Student: The target is a septal ring lytic transglycosylase RlpA family protein from Azospirillaceae: MRTILAVFAVLFATFQPSVAQESQSGTVQQQGEASYFRGGQDGNTKTATGEGVDPNGNTAASRDLPLGTEATVTNKETGQSTDVRINDRGPSRDDRVIDLSKKAAEDIGMEKTGTAPVTVEADPAKQKDPRTREALEQLGEKR

The starting antibody Fv, numbered sequentially along each chain, is: VH: QVQLQESGPGLVAPSQSLSITCTVSGFSLTDHSINWVRQPPGKGLEWLGMIDDDGDTSYNSALKSRLSISKDNSKSQVFLKMNSLHTDDTARYYCARSRGGFFGYWGQGTTVTVSS VL: DIVLTQSPASLSASVGETVTITCRASGNVRSRFAWYQQKQGKSPQLLVYYADTLADGVPSRFSGSGSGTQYSLKINSLQPDDFGSYYCQHKNDDIFTFGGGTKLEIK

Predicted starting complex, target first:
């Protein structure tokens, strides 16, 4: 007399978050801290595009976004957004994703705090330069 | 692909020093900070300290007098040293790389037992 | 120093339920806040950072919320593989603090 016990094995799927930024809408997104430059710092420094540093421009520095990228920066504390063009590299701190002009920082209400938690969004479809669009698409595909 | 791997002594006697090495790949230590975290058996996570891309360090204030973090950028290695060990220092030790300033990449951890 | 008070310390729930884990900071942490999942015997994994942003590959049934001193992690439609421990974390510059953790057990 043999009793057969059917053992029902429940397979649990493991959750493993990806470390890569996934933007399946085509938009590249970055999360982190924003800082800003106030002018007069470092004197007459040129940006990575060869422009003069201009605290009153609609510009920013990024480590990863292609130069020439048009991006939207949203301050998560105020809900305010502004558009910037990436014309420089940096910032170097790895918790910072963008270094804004003073004007851009004022537009999103971070002037008095000095830093803010932000979302940076860059949509390849909104880029005027085809080379910038292609570079941004490649960045989004690398995950 | 970002990878981190801890290597440590396993068993250490009380009052001695602990040394753990975090070996990294897929990124440069000149571009990223590394954080150390420990977890005693059956307990929660405790942040120990970090070393940034420039080599500047910060530490958990309760442990600061016993901790030292250093790195060798050319070898892709980060070092944790803890002096004057107690049995309470028995834990799994992790290194982690930041993402957006939080810990997006973790090693598997290495267990250190402090016992006579 | 900011102290994080995480609650509940343990929680049992059935598959398909919605659960919420909360974390209270002793001062305003300005959304510099993260949530981690740790399955038994595994390394922690980032779920949410900057209060409400999901890490890559995290299912949309997870969500973070909160501001100021109070933050929450919500898990909708709980799955069998969601059991484990959950930790909140804040950062202030280069100083980090974890909450005490929540053990989530599936009934």

Tutor: All structures and binding changes here are a model's predictions rather than observations.

Student: What does H:D53E do?

Tutor: H:Asp53, in CDR-H2, only grazes the target's Ser92. The mutation leaves predicted binding about the same, so it is dropped. In a shifted pose, the longer glutamate lies against the target's Arg93 and Asp94 and hydrogen-bonds to the Asp94 backbone. Repulsion from that aspartate, and a lost salt bridge between L:Arg32 and the target's Glu77, may cancel the gain.

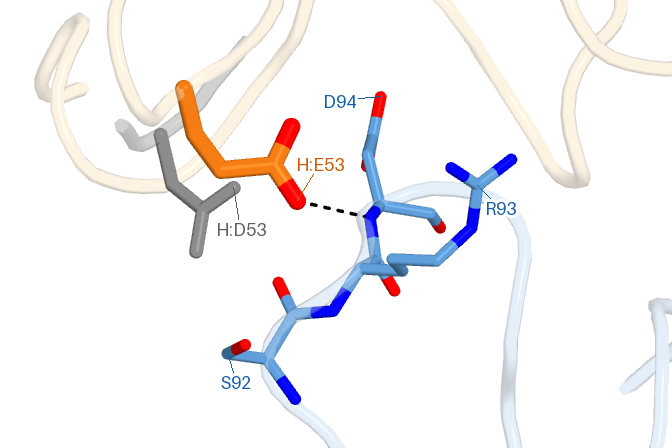
H:D53E beside the target's Ser92, Arg93 and Asp94, with the old side chain gray, the new one orange and target residues blue. Throughout, dashed lines are the polar contacts of just the one model drawn; the description keeps to bonds found in a majority of the models.

Student: And L:R32V+L:Y49S?

Tutor: L:Arg32, in CDR-L1, forms salt bridges with the target's Glu33 and Glu77 and rests on Pro117. Framework residue L:Tyr49 leans on the target's Gln31. The pair makes little difference in silico and is not kept. The pose moves, valine retains the Pro117 contact, and serine finds no stable partner. Neither original side chain seems essential.

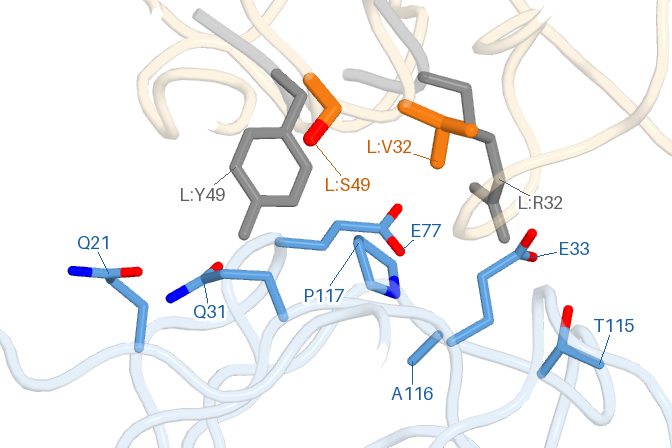
L:R32V+L:Y49S near the target's Gln31, Glu33, Glu77 and Pro117.

Student: What about L:Y50E?

Tutor: L:Tyr50, in CDR-L2, lies across the target's Gln31, Gly32, Glu33, Lys76 and Pro117, with hydrogen bonds to Glu33 and, through backbone, Lys76. Glutamate is predicted to impair binding severely and is rejected. No reliable pose emerges, but losing the broad ring and putting a negative charge near Glu33 are plausible causes.

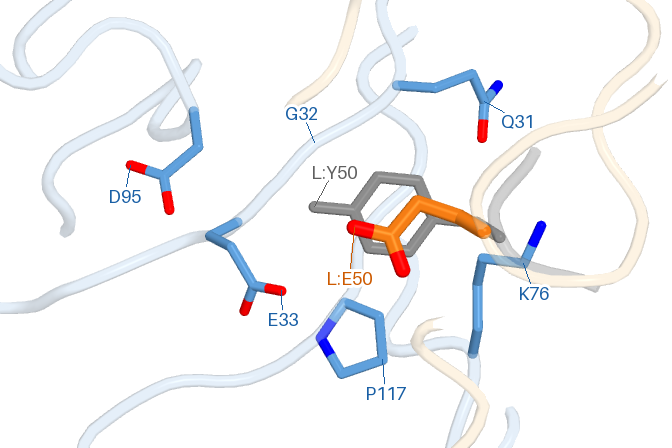
L:Y50E laid onto the earlier pose, among the target's Gln31, Gly32, Glu33, Lys76 and Pro117.

Student: How does L:Y49Q fare?

Tutor: It replaces the tyrosine resting on the target's Gln31. Predicted binding holds level, so the start remains the best design so far. Glutamine still meets Gln31, although the pose shifts and L:Tyr50 loses its backbone hydrogen bond to the target's Lys76. Position L:49 apparently needs no aromatic ring.

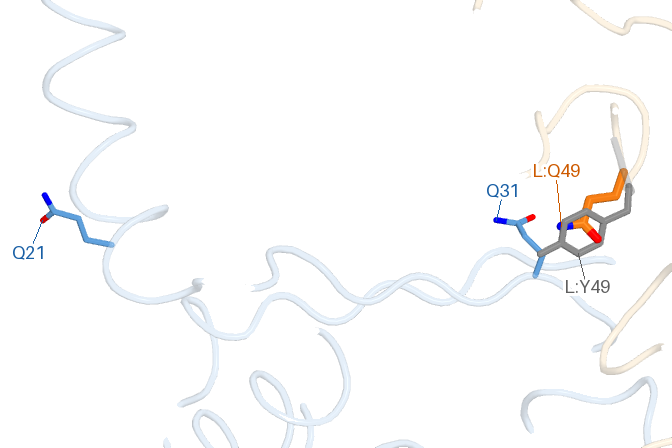
L:Y49Q near the target's Gln21 and Gln31.

Student: What happens with H:D53N+L:T53V?

Tutor: H:Asp53 has just its faint contact with the target's Ser92, while L:Thr53 sits against Gln31 and hydrogen-bonds to Gln31 and Lys76. This variant outperforms the start in silico and becomes the best design so far. Asparagine hydrogen-bonds to the Ser92 backbone, and valine keeps the Gln31 packing without the polar bonds. The pose shifts, breaking the L:Arg32 bridge to Glu77 and the L:Tyr50 backbone bond to Lys76. Removing a negative charge near the target's Asp94 may help, but the step cannot separate the two mutations.

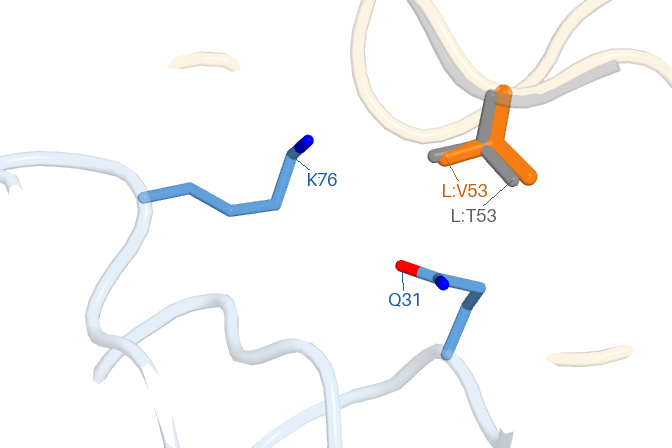
L:T53V beside the target's Gln31 and Lys76.

Student: From there, what of L:R30K+L:R32P?

Tutor: L:Arg30 lies against the target's Glu77 and Thr113, forming a salt bridge with Glu77 and a hydrogen bond to the Thr115 backbone. L:Arg32 now pairs with Glu33 and hydrogen-bonds to Thr115. The change is expected to hurt badly and is discarded. There is no trustworthy pose to inspect. Since valine is tolerated at L:32, I suspect proline distorts the loop, or lysine cannot reproduce the bonds of L:Arg30.

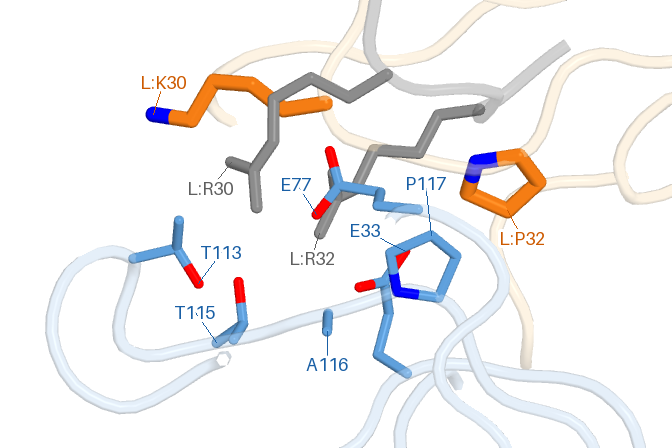
L:R30K+L:R32P laid onto the earlier pose, near the target's Glu33, Glu77, Thr113 and Thr115.

Student: And H:G100N+L:D94Y?

Tutor: H:Gly100, in CDR-H3, brushes the target's Gln31 and Gly32. L:Asp94, in CDR-L3, forms a salt bridge with the target's Arg93 but sits near its like-charged Asp95. The predicted effect is neutral, and neither mutation stays. Asparagine hardly reaches Gln31, while tyrosine covers Arg93 and Asp95 and hydrogen-bonds to the target's Asp94 and Asp95. Neighboring L:Asp93 inherits both the salt bridge and the repulsion, which may explain the even result.

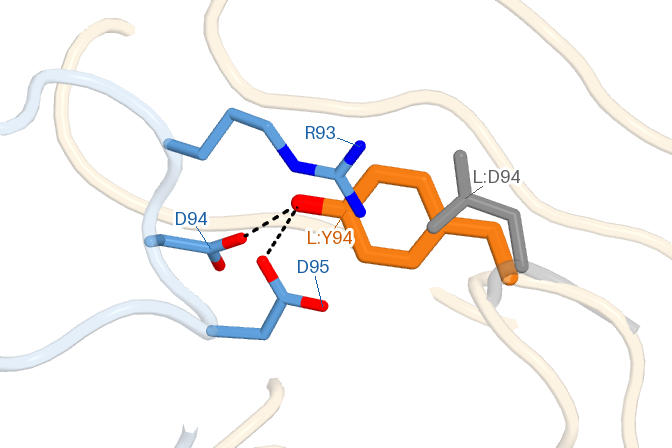
L:D94Y by the target's Arg93, Asp94 and Asp95, with the old binder laid onto the new pose.

Student: What does H:H32K do?

Tutor: H:His32, in CDR-H1, makes only marginal contact with the target's Asp94. Lysine is predicted to improve binding and is carried forward. Its own contact is just as faint, but H:Asn53 now settles against Asp94 and hydrogen-bonds to its backbone, and L:Arg32 packs against the target's Glu33. Longer-range attraction to the acidic loop could contribute, though no direct bond from the lysine explains the gain.

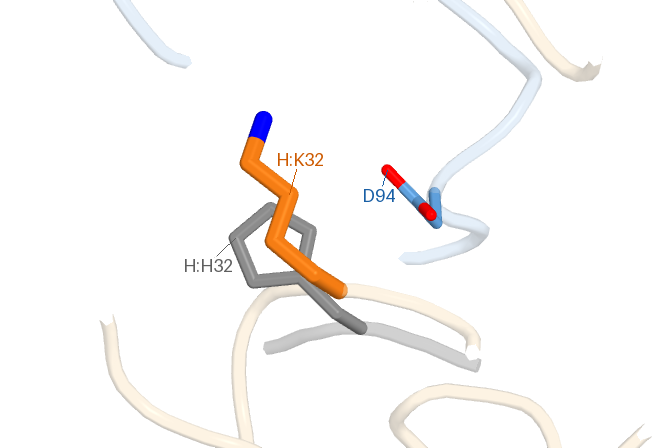
H:H32K near the target's Asp94.

Student: How about H:D54E+L:S31M?

Tutor: H:Asp54 skims the target's Ser92, and L:Ser31 has no lasting contact. Together the mutations are expected to help, and both join the best design so far. Glutamate hydrogen-bonds to Ser92, and methionine lies against the target's Lys76. Longer side chains seem to span gaps the shorter ones leave open, though either could supply most of the benefit.

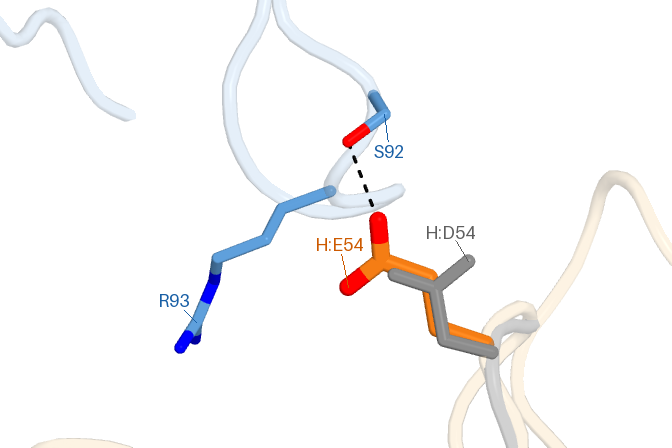
H:D54E near the target's Ser92 and Arg93.

Student: What about H:K32E+L:Y50L?

Tutor: H:Lys32 sits at the fringe of the target's Asp94, and L:Tyr50 still covers its patch and hydrogen-bonds to Glu33. The pair underperforms in silico and is set aside. Glutamate brings a like charge near Asp94, and H:Asn53 loses hold of that residue. Leucine reaches only the target's Gln31 and Gly32. Both repulsion and reduced coverage could be responsible.

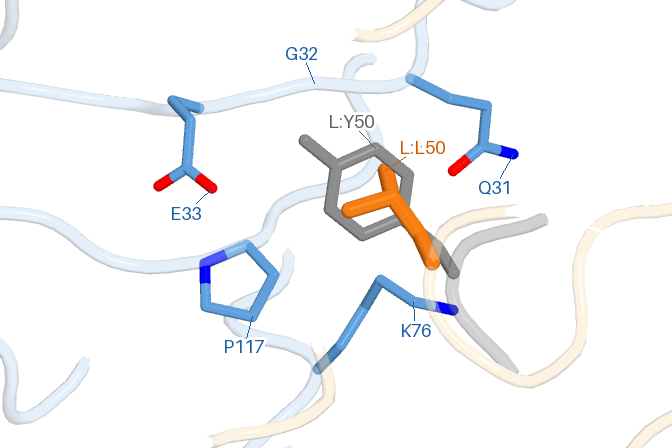
L:Y50L among the target's Gln31, Gly32, Glu33, Lys76 and Pro117.

Student: And H:N53D+L:R30G?

Tutor: H:Asn53 hydrogen-bonds to the backbone of the target's Ser92 and Asp94, while L:Arg30 engages Glu77, Thr113 and Thr115. These mutations are predicted to impair binding, so both residues stay as they are. The restored aspartate scarcely meets Ser92 or Asp94, and glycine only brushes Glu77 and Pro117. Each gives up polar bonds, so the cost may be shared.

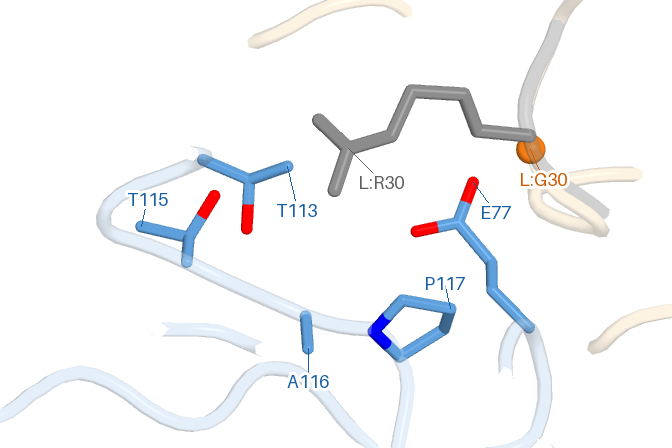
L:R30G near the target's Glu77, Thr113, Thr115 and Pro117.

Student: What comes of H:S33Y+L:Y50R?

Tutor: H:Ser33 hydrogen-bonds to the target's Asp94 through both side chain and backbone, and L:Tyr50 spans the patch around Glu33. This variant underperforms by a wide margin in silico and is rejected. The pose shifts, H:Tyr33 meets Asp94 without hydrogen bonds, and H:Asn53 loses its backbone partners. Arginine bridges to the target's Glu33 and bonds to the Asp95 backbone, but packs only against Gly32. The new bonds apparently cannot repay the losses.

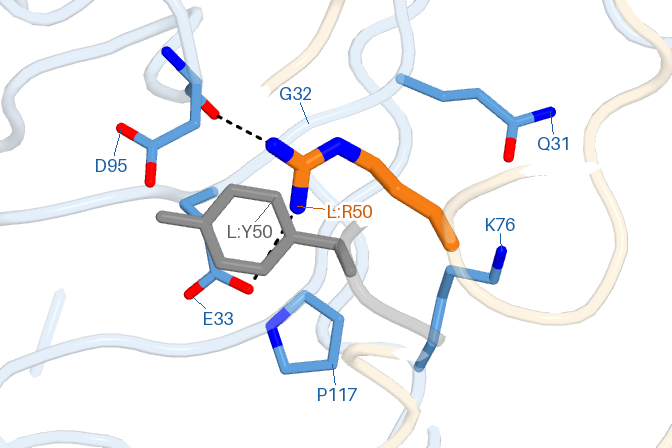
L:Y50R near the target's Gly32, Glu33, Lys76, Asp95 and Pro117.

Student: How does L:R32V+L:D94T do?

Tutor: L:Arg32 holds the target's Glu33 and Thr115, and L:Asp94 pairs with Arg93. Predicted binding is essentially unchanged, and the pair is not adopted. Valine rests on the target's Pro117, and threonine just grazes Arg93. H:Asn53 lets go of the target's Asp94, and L:Tyr50 loses its hydrogen bond to Glu33. However, L:Lys91 picks up the Glu33 salt bridge and L:Asp93 the one to Arg93, so neighbors probably compensate.

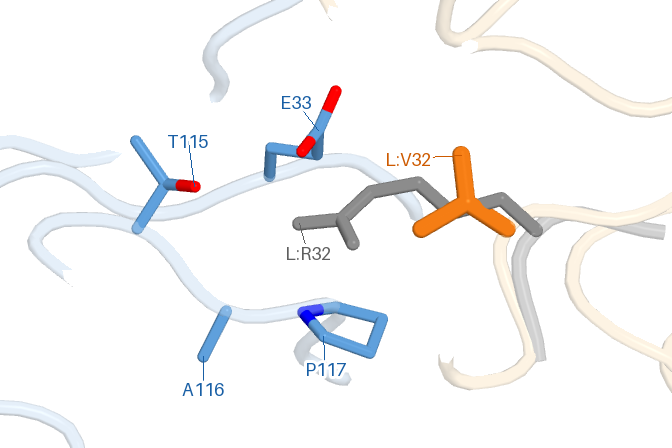
L:R32V near the target's Glu33, Thr115 and Pro117.

Student: And L:Y50R alone?

Tutor: Again it removes the ring lying across the target's Gln31, Gly32, Glu33, Lys76 and Pro117. It is expected to hurt greatly and is discarded. Arginine contacts the first three, forms a salt bridge with Glu33 and makes a backbone hydrogen bond with Lys76, but no longer packs against Lys76 or Pro117. L:Lys91 also ends up near the target's like-charged Arg93. The ring's broad fit seems to matter more than a complementary charge.

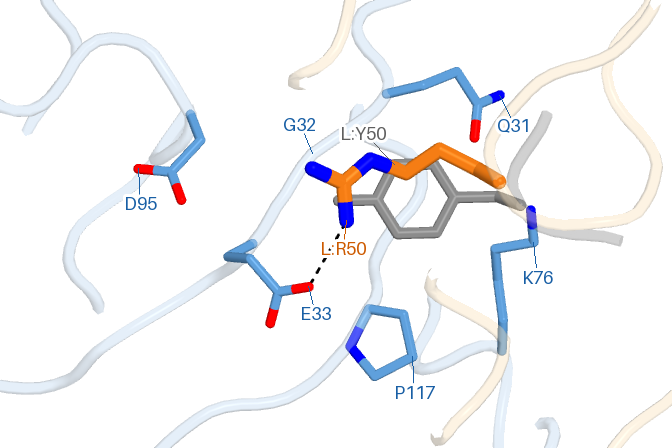
L:Y50R among the target's Gln31, Gly32, Glu33, Lys76 and Pro117.

Student: Which design comes out best overall?

Tutor: The one carrying H:H32K+H:D53N+H:D54E+L:S31M+L:T53V. It far outperforms the start in silico, and its interface is predicted with confidence: VH: QVQLQESGPGLVAPSQSLSITCTVSGFSLTDKSINWVRQPPGKGLEWLGMIDNEGDTSYNSALKSRLSISKDNSKSQVFLKMNSLHTDDTARYYCARSRGGFFGYWGQGTTVTVSS VL: DIVLTQSPASLSASVGETVTITCRASGNVRMRFAWYQQKQGKSPQLLVYYADVLADGVPSRFSGSGSGTQYSLKINSLQPDDFGSYYCQHKNDDIFTFGGGTKLEIK

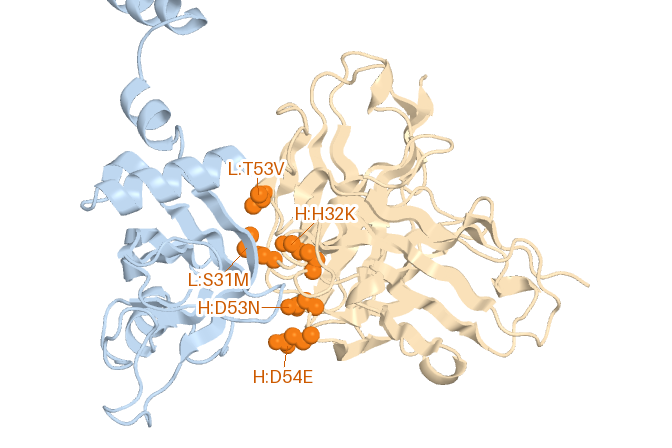
The final complex, with the target pale blue, the binder pale orange and side chains that differ from the start as orange spheres.

Student: So what does this target want from a binder?

Tutor: The predictions favor tyrosine at L:50, covering the target's Gln31 to Glu33, Lys76 and Pro117. They disfavor glutamate or arginine there, and possibly leucine.

Around the target's Ser92 and Asp94, they favor hydrogen-bonding side chains: H:Ser33, H:Ser98, neutral H:Asn53 and the longer H:Glu54, with positive H:Lys32 nearby. On the light chain, the best design uses L:Arg30 against the target's Glu77, Thr113 and Thr115, L:Met31 and L:Asp52 against Lys76, L:Val53 against Gln31, and L:Lys91 against Asp95. Several of these choices are supported only in pairs, and H:Ser98, L:Asp52 and L:Lys91 are never varied.

Positions L:32, L:49 and L:94 look more forgiving. With the same caution about paired mutations, the predictions argue against proline at L:32, replacing L:Arg30, a bulky residue at H:33, and acidic side chains at H:32 or H:53, close to the target's Asp94.